# Antibody substitutions against a Streptomyces carrier domain-containing protein

The target is a carrier domain-containing protein from Streptomyces.

Target sequence: MSSVDSLGSTDRTELFDEVRTILVEQCETSPEVAGKLTENDPMSRLGLDSITLAYVFTYFEQKHDLTFENDDIDPLRYTTVGELLDVLATRISEAAAEAR

Starting antibody Fv, numbered sequentially along each chain: VH: QVQLQQSDAELVKPGASVKISCKASGYDFTRDIMHWAKQKPEQGLEWIGYIDPDSGRAKYNEKFKGKATLTADKSSSTAYMQLNSLTSEDSAVYFCKRFFPPHWGQGTTLTVSS VL: DIQMTQSPASLSVSVGETVTITCRASENILGLLAWYQQKQGKSPQLLVYAASNLADGVPSRFSGSGSGTQYSLKINSLQSEDFGSYYCQHDYGTHWTFGGGTRLEIK

This is the structural model for those sequences.
């Protein structure tokens, strides 16, 4: 087990679960839709406008002490949920490495 | 129903410290960020900082570094703000606030009086 | 830090009038802007989030708009319960600021 429990959102499963939780609690996604999401689902399945997606990114900035570029927050950059998770995981991992 | 219940008003002397609490209910305390703000009478709001209750990591407005210390107790779902070396400039109402969706505590009035 | 410039600082108006309050951010905040109403002695109450989304229970006479660096709160047909202070706040990034506030008073 990685010693990055303080960075537990870099675990892919935990990260996806964190995103599902945000969708349900903060973005009004039904628990059924959030629970059935897969990484291959198109981003449109999330039903988020660009501003709500920016809130998701801002949550992760605060949680993981990182900074996304404006281009990261552009919804047109992501075709699938997996592509969003890739960027989140990469930036979280980069932030963890810089903290040491 | 999300609620943020803050501790009671405090009357303290200059130079003392105080610890204000904010007990969260109605959501998973460890899955959202807690912010703190200050409001002096007849003045606007100032952001103090935030804490991630899961990791205990906090970030501060530069103005409040050394003045405020933010902590969280996951087992009681309670965030804390300690204010040190109190002066009359610290007399204000202090609020906790959930990041998103925003919910505010009711405020804790601090009066620093010689 | 992203500075928020809110105007006007105060406004004296009559019931039934339409009011517009503005906030300008020193940098693009991507629509991550909230508007709050605060009555004397009370905590702030959310009116609008994400620039234009009305919070639950907020009357439809309130509306928010804007993007980039320019944002507005509009109150149509102002009611007596709308008097108080209004604040904008950006939710972008890790360094948050509030606008200086607008006191809305009865003329």
């Amino acid at each position: 087990m990685s010693s990055v429990d303080s960075l537990g959102s870099t675990d892919r499963t935990e990260l996806f679960d964190e995103v599902r939780t945000i969708l349900v609690e903060q973005c009004e996604t039904s628990p059924e839709v959030a629970g059935k999401l897969t990484e291959n689902d198109p981003m449109s399945r999330l039903g988020l406008d660009s501003i709500t997606l920016a809130y998701v990114f801002t949550y992760f900035e605060q949680k993981h002490d990182l900074t996304f570029e404006n281009d990261d927050i552009d919804p047109l950059r992501y075709t699938t949920v997996g592509e969003l998770l890739d960027v989140l995981a990469t930036r979280i991992s980069e932030a963890a490495a810089e903290a040491r | 129903q999300v609620q943020l219940q803050q501790s009671d008003a405090e009357l303290v002397k200059p130079g003392a410290s105080v610890k204000i609490s904010c007990k969260a209910s109605g959501y998973d305390f460890t899955r959202d960020i807690m912010h703190w703000a200050k409001q002096k009478p007849e003045q606007g709001l100032e952001w103090i900082g935030y804490i991630d209750p899961d990791s205990g990591r906090a970030k501060y407005n530069e103005k409040f570094k050394g003045k405020a210390t933010l902590t969280a107790d996951k087992s009681s779902s309670t965030a804390y703000m300690q204010l040190n070396s109190l002066t009359s400039e610290d007399s204000a109402v202090y609020f906790c606030k959930r990041f998103f969706p925003p919910h505010w505590g009711q405020g804790t009035t601090l009066t620093v009086s010689s | 830090d992203i500075q928020m410039t809110q105007s006007p600082a105060s406004l004296s108006v009559s019931v039934g009038e339409t009011v517009t309050i503005t906030c300008r951010a020193s940098e693009n905040i991507l629509g991550l802007l909230a508007w709050y109403q605060q009555k004397q002695g009370k905590s702030p109450q959310l009116l609008v989030y994400a620039a234009s989304n009305l919070a639950d229970g907020v009357p439809s006479r309130f509306s928010g708009s804007g993007s980039g660096t320019q944002y507005s709160l509009k109150i149509n047909s102002l009611q007596s319960e709308d008097f108080g202070s209004y604040y904008c706040q950006h939710d972008y990034g890790t360094h948050w600021t509030f606008g200086g506030g607008t006191r809305l008073e009865i003329k």

All structures here are computed, and every verdict on binding comes from a predicted score for the interface rather than a measurement.

## Light-chain T94L

With T94L in light-chain CDR3, predicted binding is reduced relative to the starting design. Thr94 rests against the target's Glu61 and Gln62, whereas the leucine mutant cannot be placed on the target with confidence. A larger, purely hydrophobic side chain probably fits poorly beside these polar helix residues. The starting design remains the baseline.

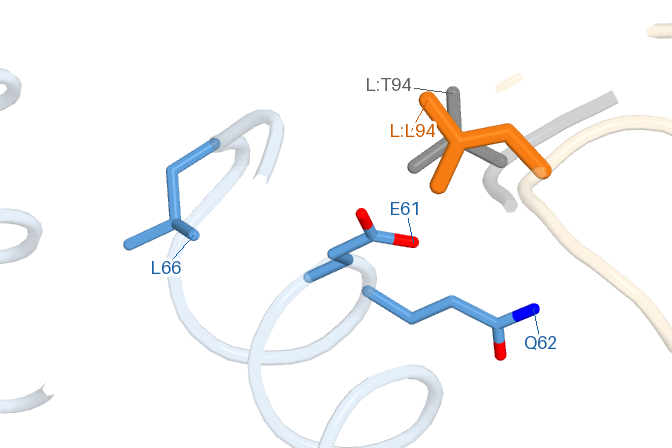
Light-chain T94L near the target's Glu61 and Gln62, with the old side chain gray, the new one orange and target residues blue. Each close-up shows one of several predicted models, with close polar atoms joined by dashes; a bond that most other predictions lack is treated as absent in the text.

## Light-chain G93Y

Next door, G93Y is predicted to weaken binding greatly. Light-chain Gly93 hydrogen-bonds through its backbone to the target's Gln62, and with tyrosine there is no reliable model of the complex. That close backbone approach may leave no room for a ring, or may need a conformation that glycine adopts most easily. We keep Gly93.

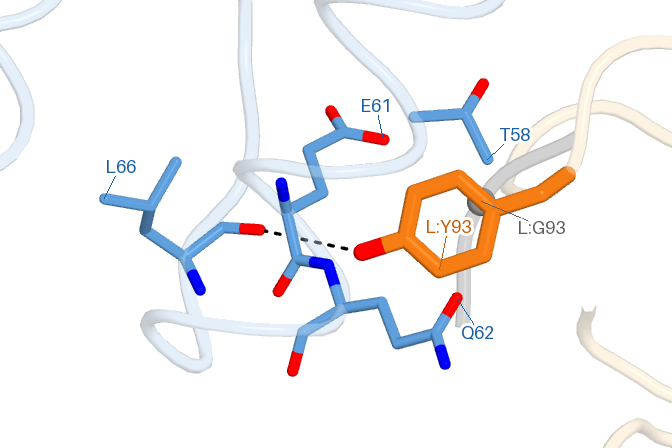
Light-chain G93Y beside the target's Thr58, Glu61 and Gln62.

## Light-chain Y92K

Y92K, in the same loop, improves predicted binding and becomes the baseline. Both tyrosine and lysine hydrogen-bond to the target's Asn70, so that contact alone does not explain the gain. A flexible, positive side chain may simply suit this acidic target better. Across the interface, heavy-chain Asp54 gains a salt bridge to the target's Lys63, while heavy-chain Arg31 loses its backbone bond to Tyr59 and heavy-chain Ile33 slips off Gln62.

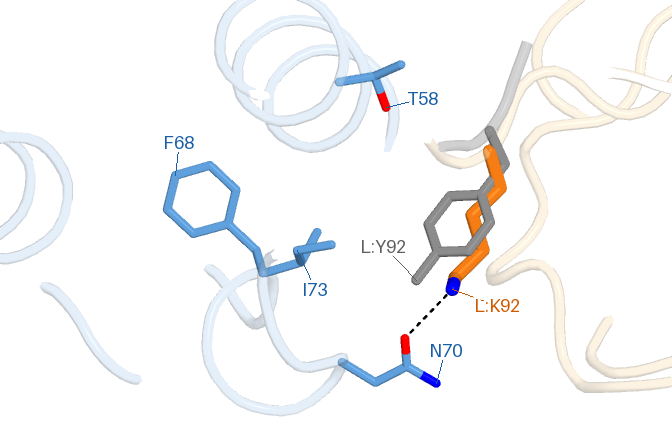
Light-chain Y92K with the target's Thr58, Asn70 and Ile73.

## Light-chain D91E

The D91E mutant, also in light-chain CDR3, is superior by the predicted score, and we carry it forward. Like the aspartate, Glu91 lies against the target's Tyr55 and hydrogen-bonds to it; the extra methylene may allow a more comfortable geometry. On the heavy chain, the Arg31 and Ile33 contacts return and the Thr30 backbone bonds to the target's Lys63, though Asp54 gives up its salt bridge.

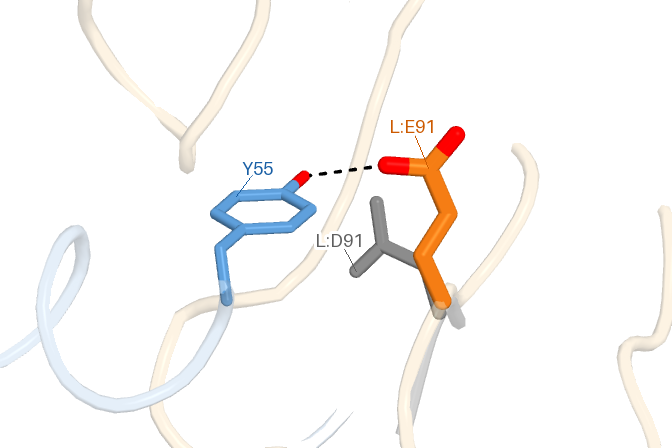
Light-chain D91E next to the target's Tyr55.

## Heavy-chain H35L

Predicted binding falls sharply with H35L in heavy-chain CDR1. His35 hydrogen-bonds to the target's Gln62, something a leucine side chain cannot do, and the mutant has no dependable docked arrangement. The likely lesson is that this enclosed glutamine needs a polar partner. His35 stays.

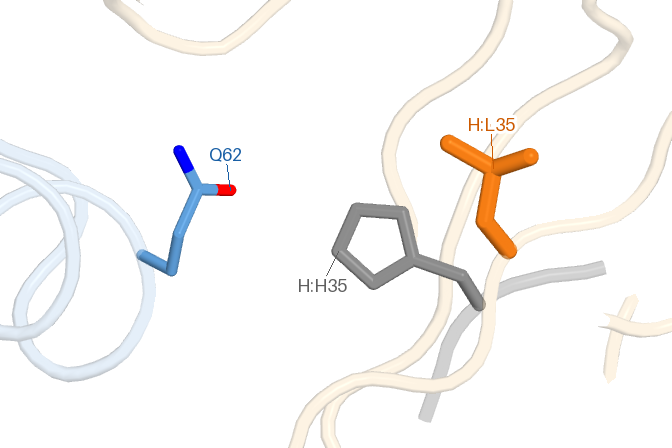
Heavy-chain H35L and the target's Gln62.

## Heavy-chain P102H

P102H, in heavy-chain CDR3, is predicted to strengthen binding and joins the baseline. Pro102 has no consistent contact with the target, and His102 only grazes its Tyr55. So small a contact hardly accounts for the result. Removing a proline may instead let the loop settle more favorably.

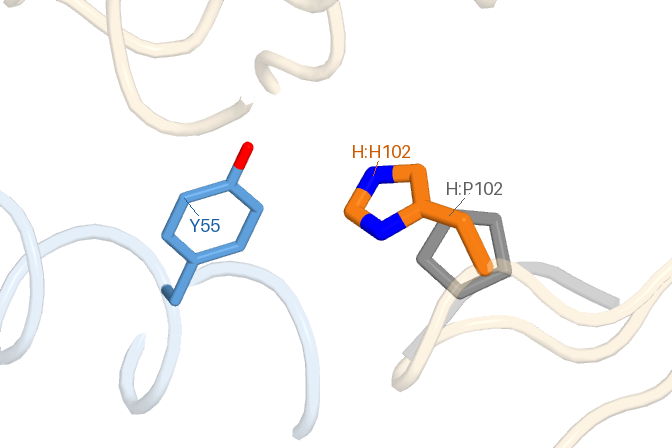
Heavy-chain P102H near the target's Tyr55.

## Heavy-chain F99Y

Adding a hydroxyl in heavy-chain CDR3 with F99Y reduces predicted binding. Phe99 packs against the target's Thr58, Tyr59 and Gln62. The tyrosine retains these, adds packing on Tyr55 and hydrogen-bonds to the backbone of Tyr55 and Tyr59.

Elsewhere on the heavy chain, Asp54 gains a salt bridge to the target's Lys63 and Pro101 meets Gln26, but Thr30 and Asp52 lose contacts with Lys63, and Ile33 with Gln62. Accommodating the hydroxyl against a helix perhaps shifts the neighboring loops, so we retain phenylalanine.

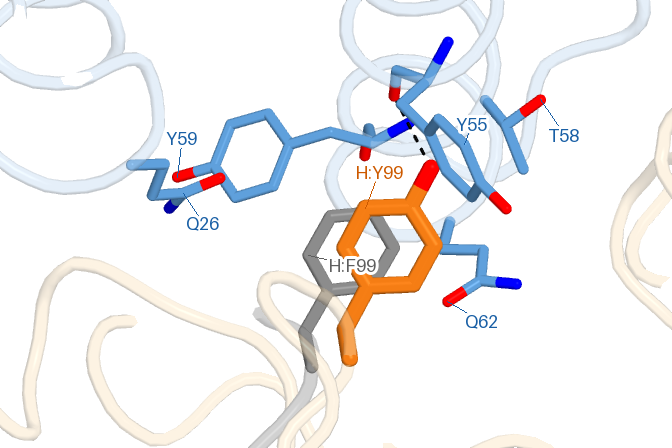
Heavy-chain F99Y among the target's Tyr55, Thr58, Tyr59 and Gln62.

## Heavy-chain R31W

The CDR1 mutant R31W is inferior by the predicted score and is set aside. Heavy-chain Arg31 leans on the target's Thr21 and bonds through its backbone to Tyr59. Tryptophan keeps both interactions, extends the packing to Ile22 and Tyr59, and adds a backbone bond to Lys63. These richer contacts do not explain the loss, although a bulky indole may be awkward on a surface bordered by acidic residues.

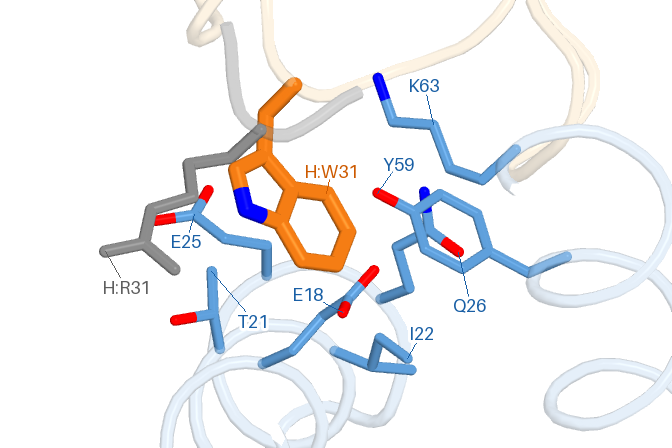
Heavy-chain R31W by the target's Thr21, Ile22, Tyr59 and Lys63.

## Heavy-chain Y50E

Y50E in heavy-chain CDR2 brings a large drop in predicted binding. Tyr50 packs against the target's Gln62, and the glutamate mutant yields no trustworthy pose. The substitution removes an aromatic wall and puts negative charge near the target's Glu61, either of which could be responsible. The baseline keeps its tyrosine.

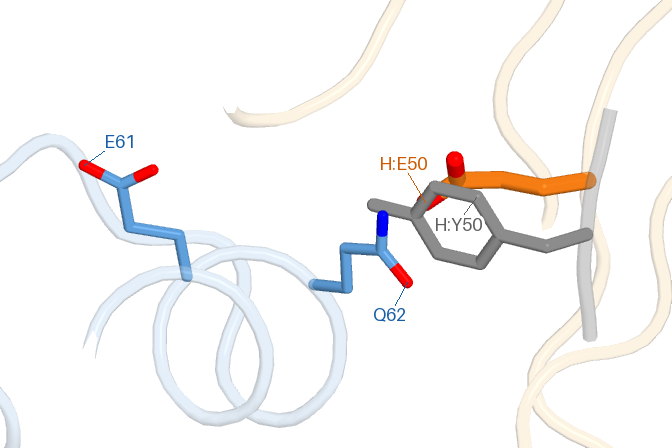
Heavy-chain Y50E near the target's Glu61 and Gln62.

## Heavy-chain R31S

Back in heavy-chain CDR1, R31S leaves predicted binding essentially unchanged. Serine gives up the arginine's packing on the target's Thr21, but its backbone still bonds to Tyr59 and now also to Gln26. Taken with R31W, this suggests a position that works mainly through its backbone, needing no positive charge and tolerating a small residue better than a large ring. Arg31 remains.

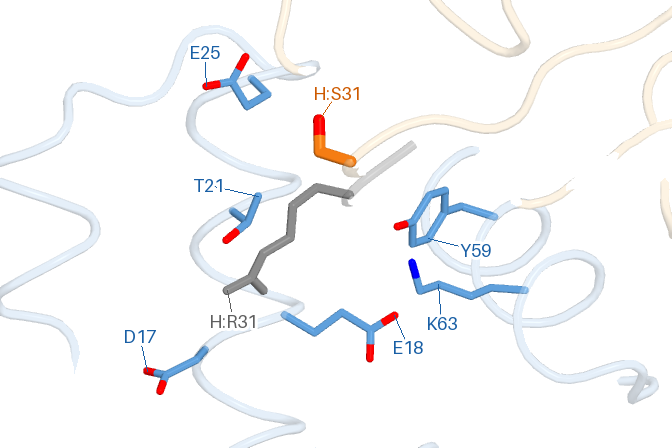
Heavy-chain R31S with the target's Thr21, Tyr59 and Lys63.

## Heavy-chain R98S

R98S, at the start of heavy-chain CDR3, makes no appreciable difference to predicted binding and is not adopted. Arg98 only brushes the target's Glu25, and serine has no lasting contact. Meanwhile heavy-chain Arg31 reaches the target's Asp17, Asp32 makes a backbone bond to Lys63, and Phe100 packs on Tyr59. The arginine seems to contribute little here, or these adjustments offset its loss.

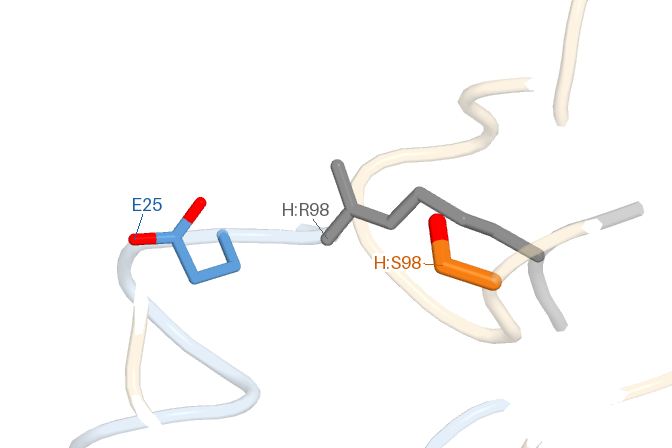
Heavy-chain R98S and the target's Glu25.

## Light-chain L30I

Predicted binding holds level with L30I in light-chain CDR1. Either isomer packs on the target's Asn70 and Ile73, so the patch appears indifferent to where the side chain branches. Heavy-chain Arg57 gains a bond to the backbone of the target's Gln62, and heavy-chain His102 settles on Tyr55, without net benefit. We stay with leucine.

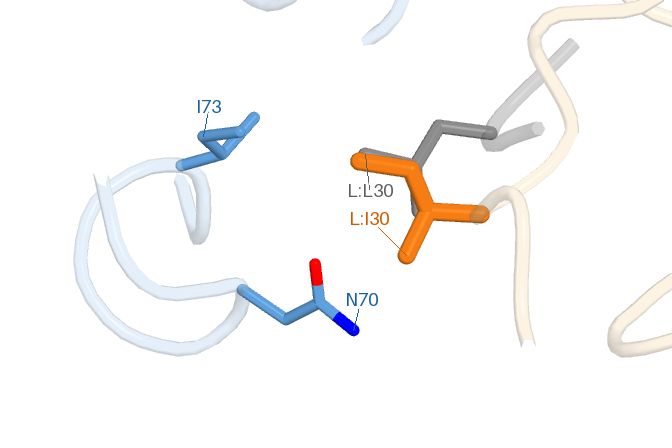
Light-chain L30I against the target's Asn70 and Ile73.

## Light-chain T94S

The T94S mutant in light-chain CDR3 is about equal to the baseline by the predicted score, so threonine stays. Without the methyl group, packing on the target's Glu61 and Gln62 dwindles to a light touch. That packing looks dispensable. Given the leucine result, being small and polar probably matters more here.

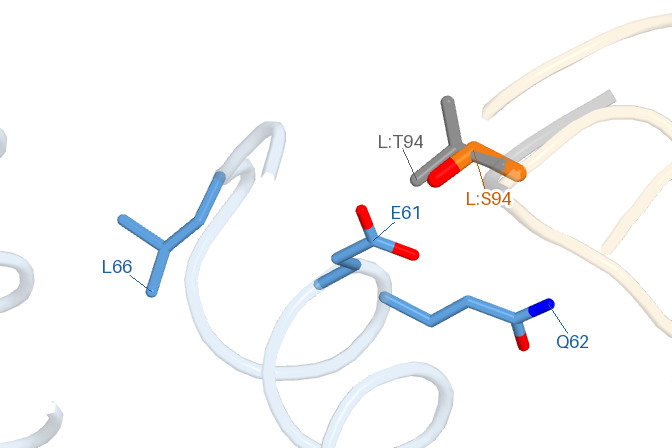
Light-chain T94S beside the target's Glu61 and Gln62.

## Light-chain K92T

K92T is predicted to weaken binding. Lys92 in light-chain CDR3 hydrogen-bonds to the target's Asn70, whereas threonine loses that bond and merely skims Thr58. Both tyrosine and lysine span the distance to Asn70, so threonine is probably too short, and it also lacks the positive charge. Lys92 is retained.

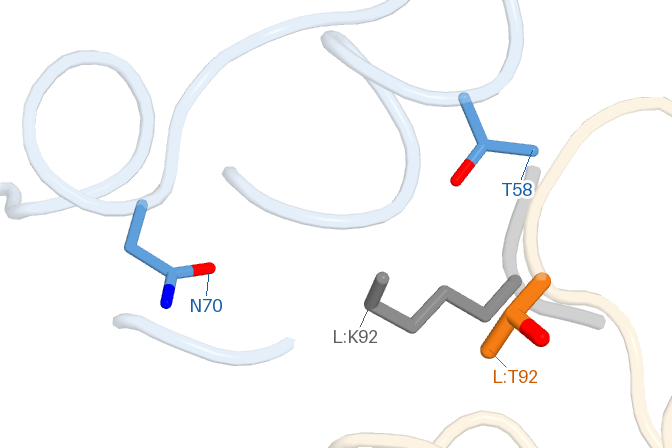
Light-chain K92T with the target's Thr58 and Asn70.

## Heavy-chain R57Q

With R57Q in heavy-chain CDR2, predicted binding is reduced, and the baseline stands. Arg57 hydrogen-bonds to the backbone of the target's Lys63, at the end of a helix, while glutamine makes only marginal contact with that residue. Heavy-chain Thr30 and Asp52 lose contacts with Lys63 too. Arginine's reach and charge plausibly suit the exposed helix carbonyls and the nearby Asp65, its salt-bridge partner in the starting model.

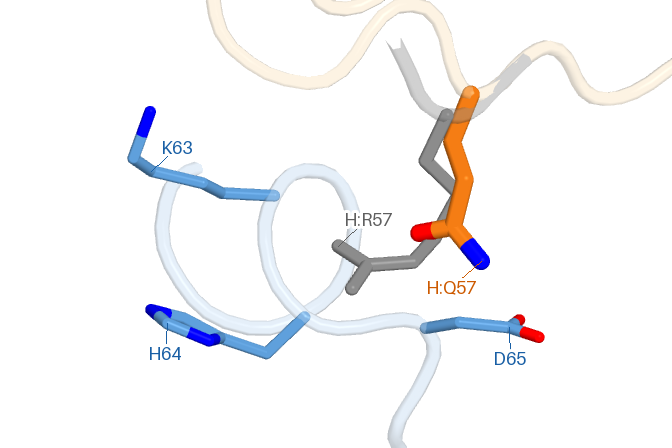
Heavy-chain R57Q near the target's Lys63, His64 and Asp65.

## Heavy-chain R98G

Removing the side chain altogether with R98G leaves predicted binding about where it was. The faint contact from heavy-chain Arg98 to the target's Glu25 disappears. Heavy-chain Phe100 picks up packing on Glu25 and Tyr59, and heavy-chain Asp32 gains a backbone bond to Lys63. As with serine, CDR3 seems able to manage without this arginine, but there is no gain to carry forward.

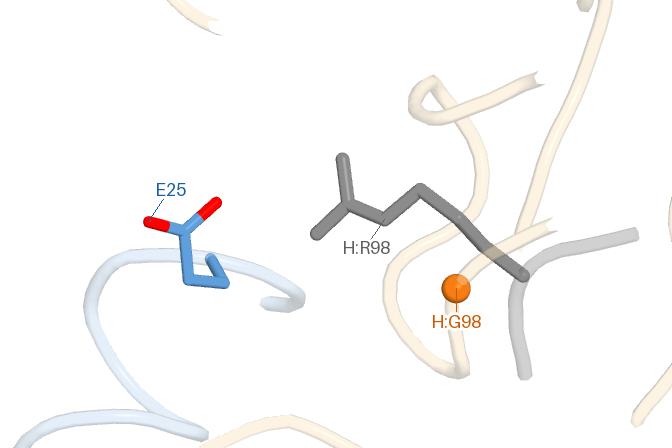
Heavy-chain R98G and the target's Glu25.

## Heavy-chain P101N

P101N in heavy-chain CDR3 improves predicted binding and becomes the baseline. Pro101 scarcely meets the target's Glu25. Asparagine hydrogen-bonds to both the side chain and backbone of Glu25, and bonds through its own backbone to Gln26. Proline lacks both a polar side chain and a backbone NH, so the substitution probably supplies the donors this helix end can use. Heavy-chain Phe100 also gains packing on the target's Thr21 and Ile22, and heavy-chain Asp32 a backbone bond to Lys63.

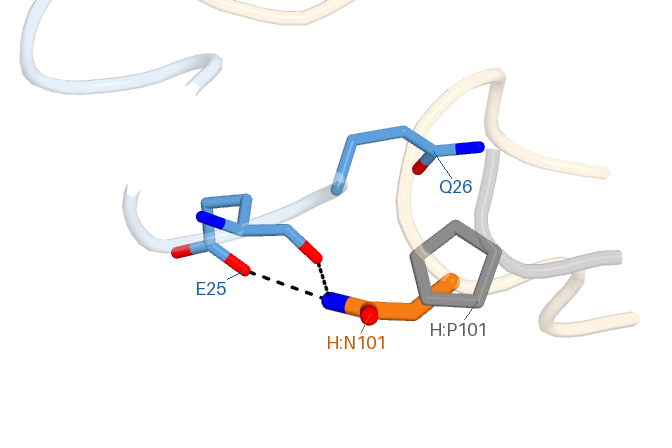
Heavy-chain P101N with the target's Glu25 and Gln26.

## The resulting design

The best design combines light-chain D91E and Y92K with heavy-chain P101N and P102H. Its predicted binding is far stronger than that of the starting antibody, and its interface is modelled with confidence.

Final sequence: VH: QVQLQQSDAELVKPGASVKISCKASGYDFTRDIMHWAKQKPEQGLEWIGYIDPDSGRAKYNEKFKGKATLTADKSSSTAYMQLNSLTSEDSAVYFCKRFFNHHWGQGTTLTVSS VL: DIQMTQSPASLSVSVGETVTITCRASENILGLLAWYQQKQGKSPQLLVYAASNLADGVPSRFSGSGSGTQYSLKINSLQSEDFGSYYCQHEKGTHWTFGGGTRLEIK

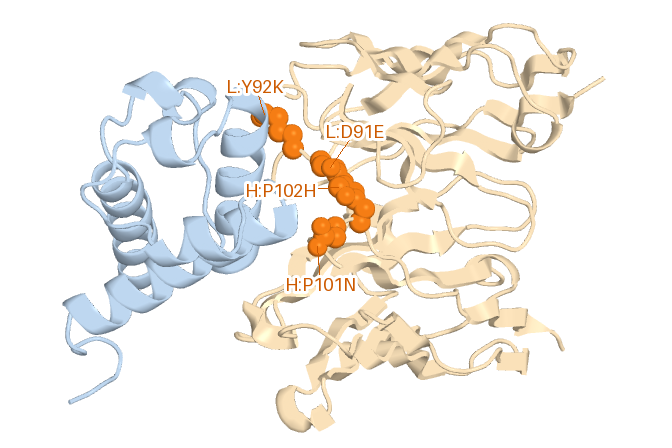
The whole final complex, with the target pale blue, the antibody pale orange and the side chains that differ from the start as orange spheres.

## What this target wants from a binder

The predictions favor a close fit around the target's Gln62: a hydrogen-bonding histidine at heavy-chain 35, aromatic packing from heavy-chain Tyr50 and Phe99, and glycine at light-chain 93. Light-chain 94 does well with a small polar residue, either threonine or serine.

Beside this center, the models favor complementary charges. Heavy-chain Asp52 pairs with the target's Lys63, and heavy-chain Arg57 and Lys59 with Asp65, though of these only Arg57 was varied. On the light chain, glutamate is preferred at 91 for the target's Tyr55, and a long, positive lysine at 92 for Asn70.

At the target's Glu25 and Gln26, the preference is for hydrogen bonds from heavy-chain Asn101, with Phe100 packing alongside. Histidine is favored over proline at heavy-chain 102, perhaps indirectly. Light-chain 30 accepts leucine or isoleucine, and heavy-chain 31 accepts serine. Heavy-chain 98 also tolerated small residues, but that was before Asn101 arrived, and Arg98 forms a salt bridge with the target's Glu25 in the final model.

The predictions argue against added bulk at light-chain 93 or 94 and heavy-chain 31, leucine at heavy-chain 35, glutamate at heavy-chain 50, and shorter, neutral residues at light-chain 92 or heavy-chain 57. They also caution against choosing a substitution for its extra contacts alone: heavy-chain F99Y and R31W both touch more of the target, yet both are predicted to weaken binding.